User: The target is a phosphoglycerate mutase family protein from Ligilactobacillus, or possibly one domain of it: MTEFYLIRHGKTVFNQEGRFQGGKKDSALLKQSIEDAKKAGEYLKGTHFEAFFSSPMGRSKQTGKAVLEGMGLGDVSIGTIEGLREFDFGNWDGDLVSEHEKSSEFETFFKDPENFVPIEMQGEDYHQFVGRIQHAAEKIHLEHPNGKVLIFAHALVNTFLVKTLLGENLNKIRAEGLVDNTSLCILKTNDFAYFKLKMWNNTDYLK

The starting design is a 67-residue minibinder: SYIDRLFQPGKTFEQSVAVFNEHDAASRAAEAASGDEDDDGAIFTTREQRFNNFKRLYAAFLAAQSQ

This is the structural model for those sequences.
Amino acid sequence: MTEFYLIRHGKTVFNQEGRFQGGKKDSALLKQSIEDAKKAGEYLKGTHFEAFFSSPMGRSKQTGKAVLEGMGLGDVSIGTIEGLREFDFGNWDGDLVSEHEKSSEFETFFKDPENFVPIEMQGEDYHQFVGRIQHAAEKIHLEHPNGKVLIFAHALVNTFLVKTLLGENLNKIRAEGLVDNTSLCILKTNDFAYFKLKMWNNTDYLK
Amino acid sequence: SYIDRLFQPGKTFEQSVAVFNEHDAASRAAEAASGDEDDDGAIFTTREQRFNNFKRLYAAFLAAQSQ
């Protein structure tokens, strides 16, 4: 059985400012975010992982480094997986979310993702996004069919990977909200078709 | 790869559904036979939920072919 341990990166400057932060723009982790990542590492200390993977984005890699330091594994390398890159926000990336709130495309993105078409945004639609993140996760499963893997990624990646593999409706997923900064999800599978959710959006180790 | 077995150029939707149904029946039989009910507090997928994911992956496959 593969066990996917999924951590969303720590809170960043763009998160604090209320900006879109996708697959093209990056911002610094807050100082508290590094300490929170170390706490997540301390919580995971003693768990044996076969491998460590990250989105290519700097905020994800920096979080992963801090988590491994908290585990006492500061010298261990983290593999980069392009398919785990955050949602491509195209022209919205780095903009204040409030600057786009009057666009009908903005309303569809948040309230009707099933029908979202990124004409103004010039990024991904949700179907392209889900396809690539599930392909990335399946590749990990094929390489690690009987082990634990620790993965550092993003709000949309972690939320939509877990919820779409569980067969949730895209509009329901968006309406229910995204996983928290530095949260842990644990998803398990033997065959990449049948899934067991062991843990959802856990931040108890941060309190 | 399960995803690659489901979706290939030239395969119809109905052919992909047939692969899904065969694999899903085998997965359910294997799970029922395991005797290992649990992973404490785990939530299991239903067939309907797994088919919802299949349909979404089909949409992603079609989108990739049109690029």

Where does it sit?

Reply: The binder's N-terminus meets the target helix carrying Gln134, His135 and Glu138, while its second helix lies by target Asp191 and Tyr194. The acidic loop that follows approaches target Lys188 and Lys196, then pairs its backbone with target Phe195 and Leu197. Its third helix runs past target Leu166, Thr164 and Glu114. All structures and effects on binding here are computed, not measured.

User: With this as the parent, what do p.Tyr2Ile and p.Asn52His do?

Reply: Predicted binding is much weaker, so the parent stays. Binder Tyr2, in the first helix, rests against target Phe192 and Ala193, and binder Asn52, in the third, hydrogen-bonds to the backbone of target Gly167. The variant cannot be placed reliably, so its contacts are unknown, and neither replacement can be blamed alone.

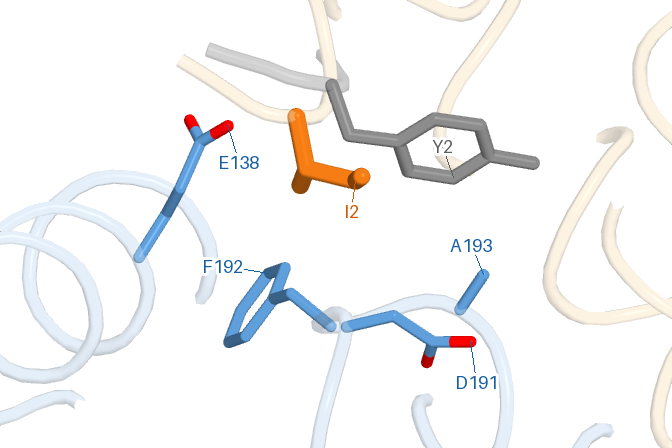
The p.Tyr2Ile replacement, with the old side chain gray, the new one orange, and target Glu138, Asp191, Phe192 and Ala193 blue. The close-ups each come from a single predicted structure, whose polar contacts are dashed; some don't hold up in repeat predictions, and the text doesn't count them.

User: What about p.Ile3Val with p.Gln49Met?

Reply: The calculation disfavors the pair, and it is dropped. In the parent, Ile3 lies against target His135, Glu138 and Phe192, and the third helix's Gln49 against target Leu166. The shorter valine might fill its space less well, but there is no trustworthy model of this complex, and methionine could also be responsible.

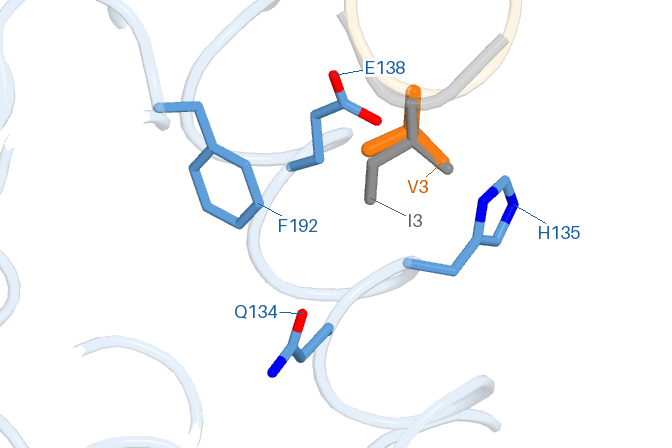
The p.Ile3Val replacement with target Gln134, His135, Glu138 and Phe192.

User: How does p.Ala59Lys fare?

Reply: Predicted binding is much stronger, and this design becomes the parent. Binder Ala59, on the third helix, has no lasting contact with the target. Lysine reaches across to form a salt bridge with target Glu114 and lies along target His127. Its length and positive charge plausibly explain the gain in this parent.

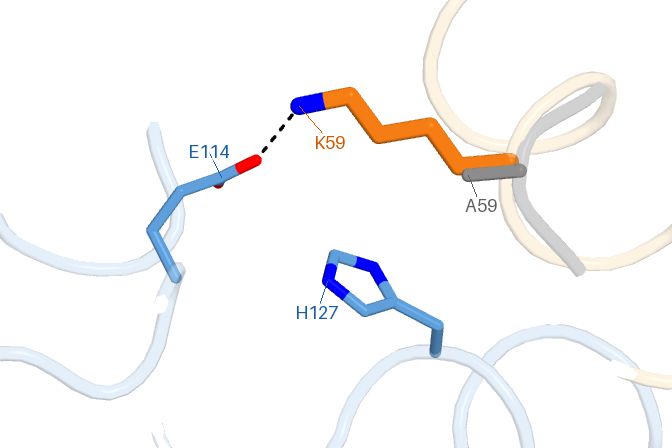
The p.Ala59Lys replacement with target Glu114 and His127.

User: And p.Phe44Pro together with p.Ser66Arg?

Reply: This design is strongly favored by the calculation, and both replacements are carried forward. In the binder's loop, Phe44 leans on target Lys196, whereas proline meets target Tyr194. Nearby, binder Asp40 gains salt bridges to target Lys188 and Lys198. Binder position 66, late in the third helix, goes from no stable contact to grazing target Asp125. Proline may stiffen the loop in a useful shape, though its effect is not isolated.

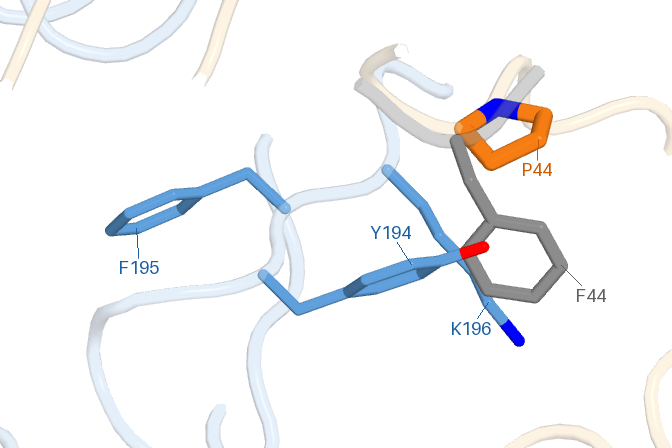
The p.Phe44Pro replacement beside target Tyr194, Phe195 and Lys196.

User: What happens with p.His23Ile and p.Arg56Ile?

Reply: Together they strengthen predicted binding, giving a new parent. Binder Arg56, on the third helix, has a salt bridge to target Glu114, a hydrogen bond to target His127, and contacts with target Val130 and Leu170. Isoleucine trades these for contact with target Thr164, which binder Asn53 now also meets. Binder position 23, in the second helix, stays peripheral. The contacts do not readily explain the gain or show which replacement supplies it.

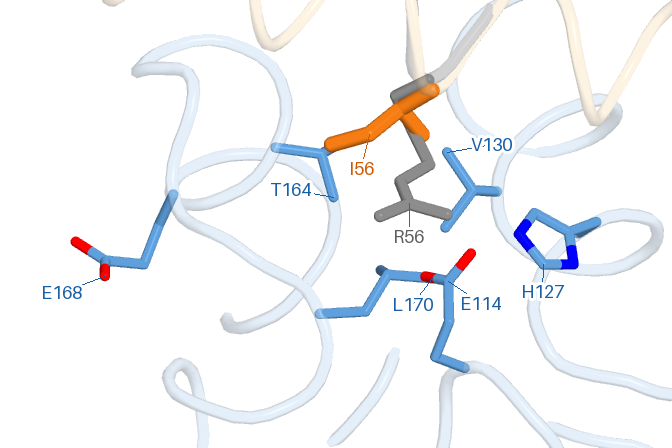
The p.Arg56Ile replacement among target Glu114, His127, Val130, Thr164 and Leu170.

User: How about p.Arg50Trp with p.Gln67His?

Reply: Predicted binding weakens, and neither is kept. On the third helix, tryptophan retains arginine's contact with target Tyr194 and adds target Ala193, but binder Glu31 loses both target Tyr194 and its salt bridge to target Lys196. At the binder's C-terminus, histidine only skims target Gln128, where glutamine sits closely. The bulky indole may disturb its neighbors, although either replacement could carry the cost.

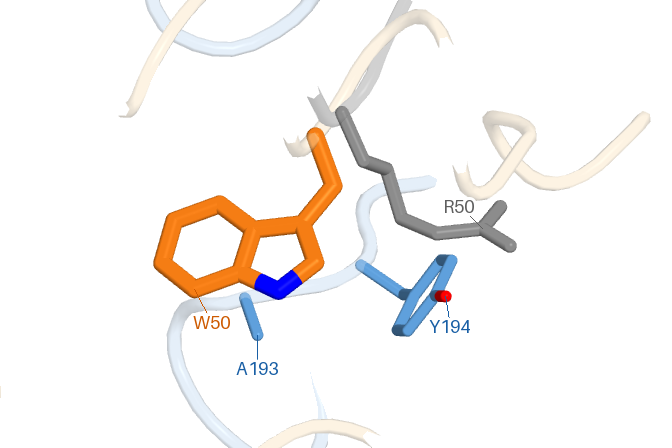
The p.Arg50Trp replacement next to target Ala193 and Tyr194.

User: What does p.Lys59Gly do?

Reply: Predicted binding is about the same, and the parent keeps lysine. Glycine gives up the salt bridge to target Glu114 and most contact with target His127, which binder Ala63 now meets. That may compensate in part. Despite lysine's earlier benefit, its salt bridge appears dispensable in this parent.

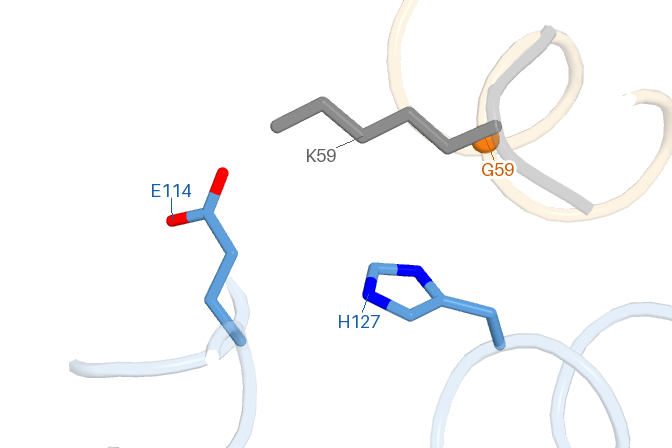
The p.Lys59Gly replacement with target Glu114 and His127.

User: And p.Ala42Asp plus p.Ile56Leu?

Reply: The calculation has no clear preference, so the parent stands. In the binder's loop, Ala42 touches target Lys196 and Lys198. Aspartate keeps the latter contact and takes over the salt bridge to target Lys188 from binder Asp40. Binder Leu56 reaches target Val130 and Leu170 as well as Thr164, but the wider contact brings the pair no net gain.

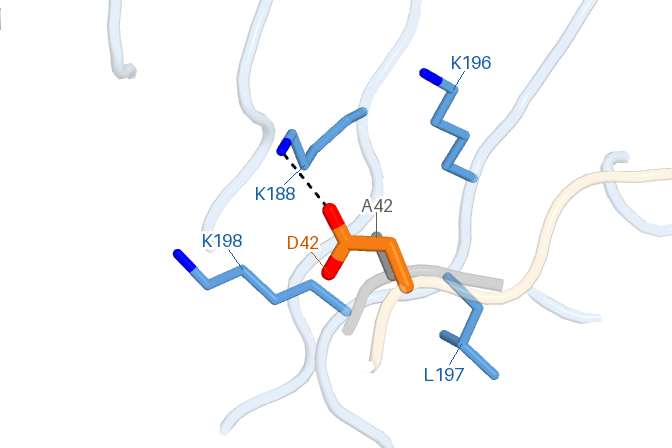
The p.Ala42Asp replacement with target Lys188, Lys196, Leu197 and Lys198.

User: What is the effect of p.Ile43Gly?

Reply: It is disfavored by the calculation and left out. Binder Ile43 makes a main-chain hydrogen bond with target Leu197. With glycine, that bond disappears and neighboring binder Ala42 loses target Lys196 and Lys198. A beta-branched side chain favors an extended backbone, so isoleucine probably holds the loop in a shape suited to pairing.

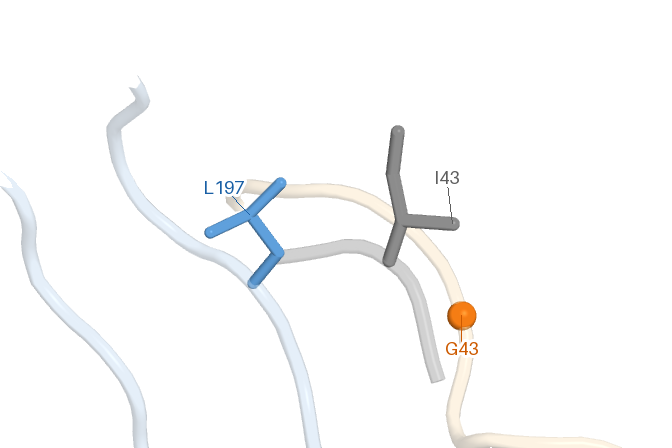
The p.Ile43Gly replacement beside target Leu197.

User: How do p.Tyr2Phe and p.Thr45Tyr compare with the parent?

Reply: They give weaker predicted binding and are not adopted. Binder Phe2 preserves tyrosine's contacts. In the loop, binder Tyr45 adds contact with target Tyr194 but loses threonine's main-chain pairing with target Phe195, though it still hydrogen-bonds to that residue's backbone. Binder Pro44 also parts from target Tyr194. This suggests, without proving, that the large ring unsettles the loop.

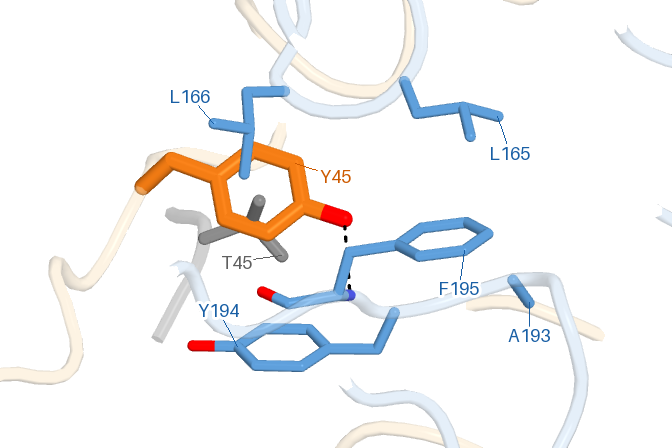
The p.Thr45Tyr replacement among target Leu166, Tyr194 and Phe195.

User: What about p.Gln49His alone?

Reply: Predicted binding holds level, and glutamine stays. Either side chain rests on target Leu166 from the third helix, so histidine seems to offer an equivalent surface.

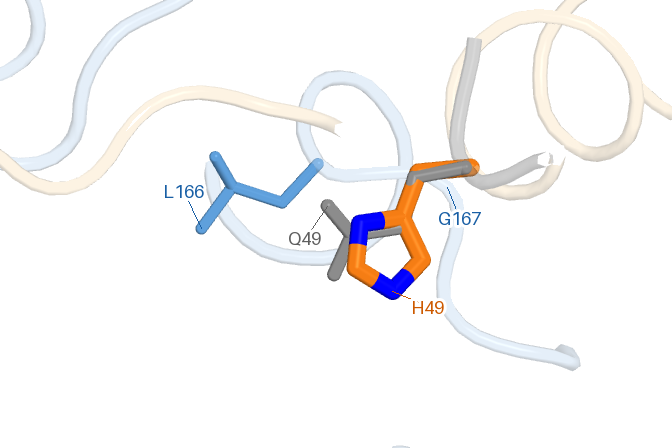
The p.Gln49His replacement near target Leu166 and Gly167.

User: And p.Asp40Phe with p.Ala60Ser?

Reply: The pair is neither favored nor disfavored by the calculation, leaving the parent in place. Binder Phe40 loses aspartate's hold on target Lys188 and Lys198, but binder Asp39 picks up the salt bridge to the former, perhaps cushioning the loss. On the third helix, binder Ser60 hydrogen-bonds to the backbone of target His127 and Gly131, which alanine only brushes.

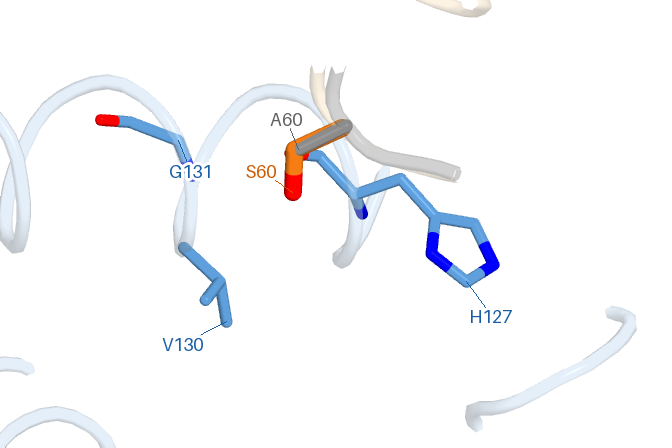
The p.Ala60Ser replacement with target His127, Val130 and Gly131.

User: What does p.Ala42Asp do by itself?

Reply: It leaves predicted binding essentially unchanged and is not retained. Aspartate keeps alanine's contacts with target Lys196 and Lys198 and pairs with target Lys188, while binder Asp40 loses that same partner. The salt bridge apparently just moves along the loop.

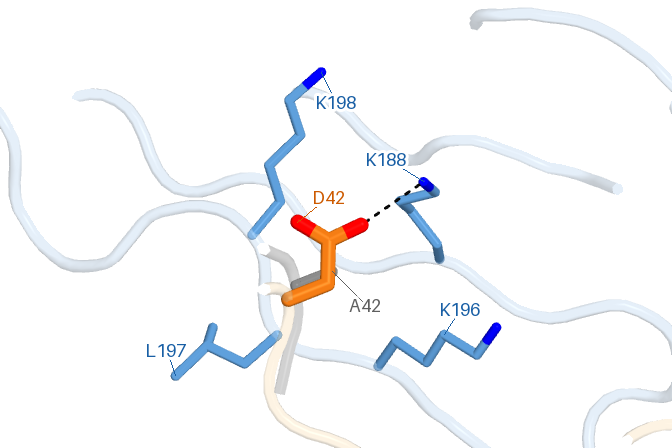
The p.Ala42Asp replacement beside target Lys188, Lys196 and Lys198.

User: And p.Ala42Val?

Reply: The calculation rates it about equal to the parent, which keeps alanine. Valine also lies against target Lys196 and Lys198. Binder Asp40 loses its salt bridge to target Lys188, while binder Asp39 gains one to target Lys196, again suggesting that the loop can rearrange its charge pairs at little cost.

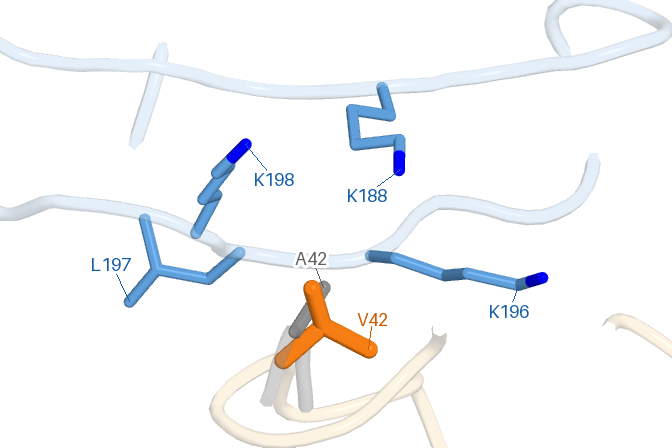
The p.Ala42Val replacement beside target Lys188, Lys196 and Lys198.

User: What comes of p.Asp40Tyr and p.Gly41Glu?

Reply: There is little change in predicted binding, and neither is carried forward. Binder Tyr40 makes no persistent target contact, and binder Asp39 steps in with salt bridges to target Lys188 and Lys198. The adjacent binder position 41 scarcely reaches target Leu197 as either glycine or glutamate.

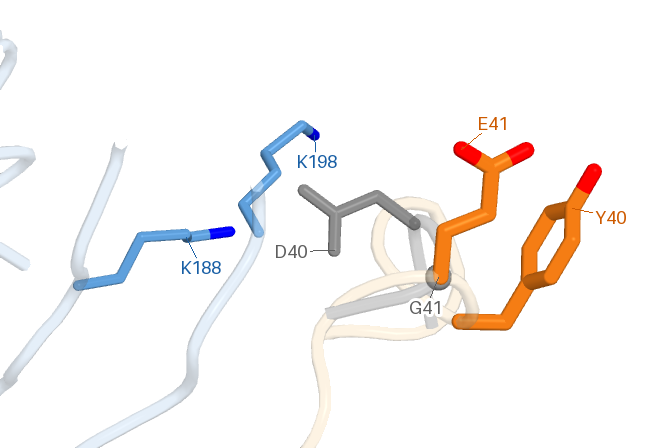
The p.Asp40Tyr and p.Gly41Glu replacements with target Lys188 and Lys198.

User: How does p.Ile23Leu do?

Reply: Predicted binding is comparable, so isoleucine remains. Binder Ile23 only grazes target Ala193, and leucine has no settled contact, which fits a position on the rim of the interface.

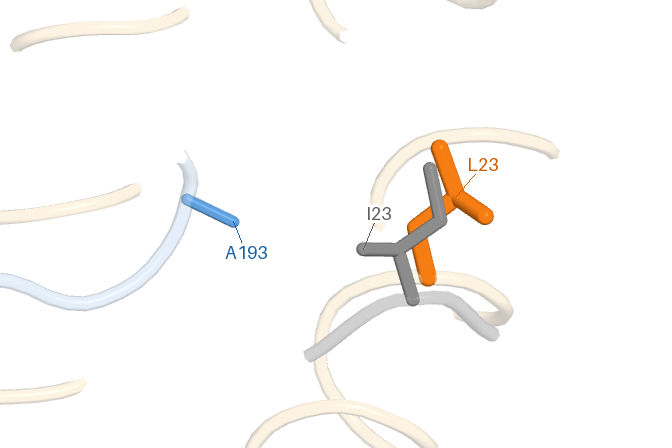
The p.Ile23Leu replacement near target Ala193.

User: What about p.Ser1Lys with p.Ile43Ser?

Reply: Predicted binding is weaker, and the design is set aside. At the binder's N-terminus, lysine exchanges serine's hydrogen bond to target Glu138 for contact with target Leu142. Binder Ser43 loses the backbone bond to target Leu197, and binder Ala42 comes away from target Lys196 and Lys198. The resemblance to p.Ile43Gly makes the loop replacement the likelier cause.

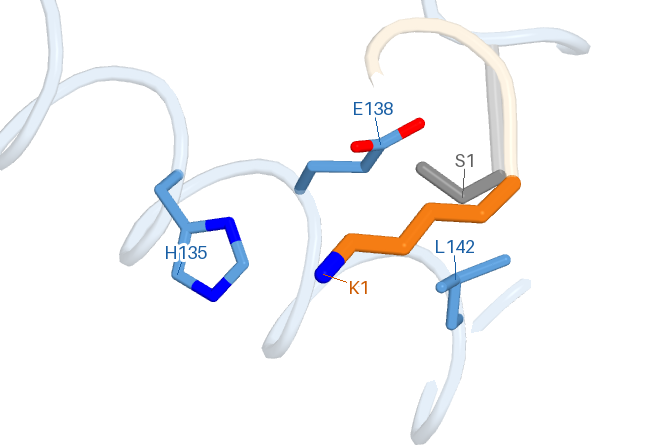
The p.Ser1Lys replacement with target His135, Glu138 and Leu142.

User: And p.Ser1Asn with p.Ala63Gln?

Reply: The calculation finds no real difference, and the parent is retained. Binder Asn1 lacks serine's hydrogen bond to target Glu138. On the third helix, where Ala63 hardly reaches the target, glutamine hydrogen-bonds to target Asp125 and lies against target Gln128. These effects may cancel, or both may be small.

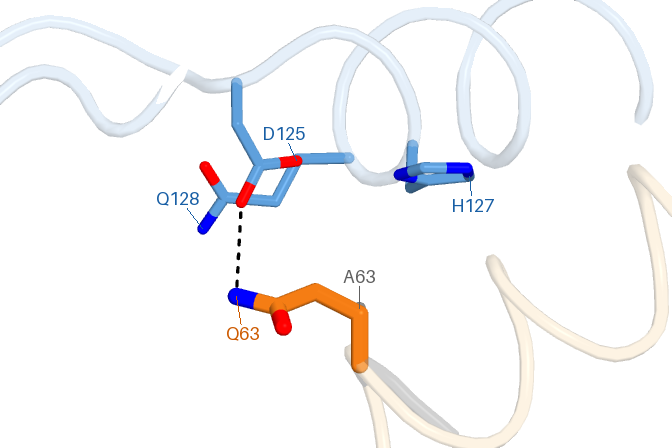
The p.Ala63Gln replacement with target Asp125, His127 and Gln128.

User: Which design is best overall?

Reply: The parent carrying p.His23Ile, p.Phe44Pro, p.Arg56Ile, p.Ala59Lys and p.Ser66Arg, although several variants roughly match it. Its predicted binding is much stronger than the starting design's, and its interface is modelled with confidence.

Its sequence is: SYIDRLFQPGKTFEQSVAVFNEIDAASRAAEAASGDEDDDGAIPTTREQRFNNFKILYKAFLAAQRQ

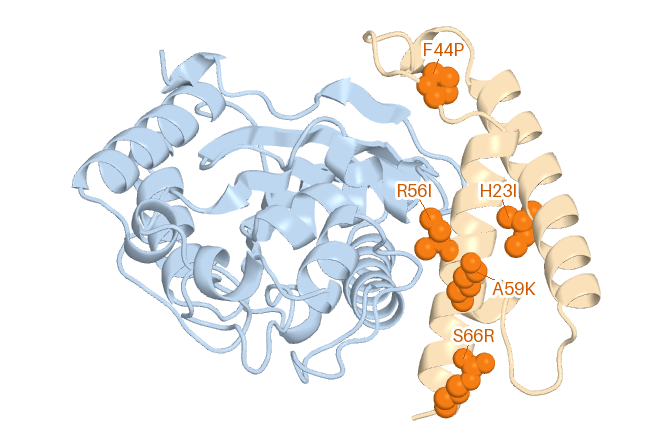
The whole final complex, with the target pale blue, the binder pale orange, and side chains that differ from the start as orange spheres.

User: What does this target want from a binder?

Reply: The predictions favor a loop that pairs its backbone with target Phe195 and Leu197, supported by beta-branched Ile43 and Thr45 in the binder. Proline between them is favored, at least alongside binder Arg66. Nearby acidic side chains complement target Lys188, Lys196 and Lys198, though which aspartate supplies a salt bridge seems to matter little.

At the binder's N-terminus, favored designs keep an aromatic residue at position 2 against target Phe192 and Ala193, and isoleucine at 3 against target His135 and Glu138. They also keep binder Asn52 by target Gly167, although all this evidence comes from paired replacements. On the binder's third helix, isoleucine or leucine at 56 suits the surface around target Thr164, and glutamine or histidine at 49 suits target Leu166. Lysine at binder position 59, facing target Glu114, is preferred to alanine, though glycine matches it in a later parent.

The predictions argue against glycine, and probably serine, at binder position 43 and, less certainly, against bulky aromatics at 45 and 50. Extra contacts at the rim bring no clear computed gain, while designs that disrupt the loop's backbone pairing have weaker predicted binding.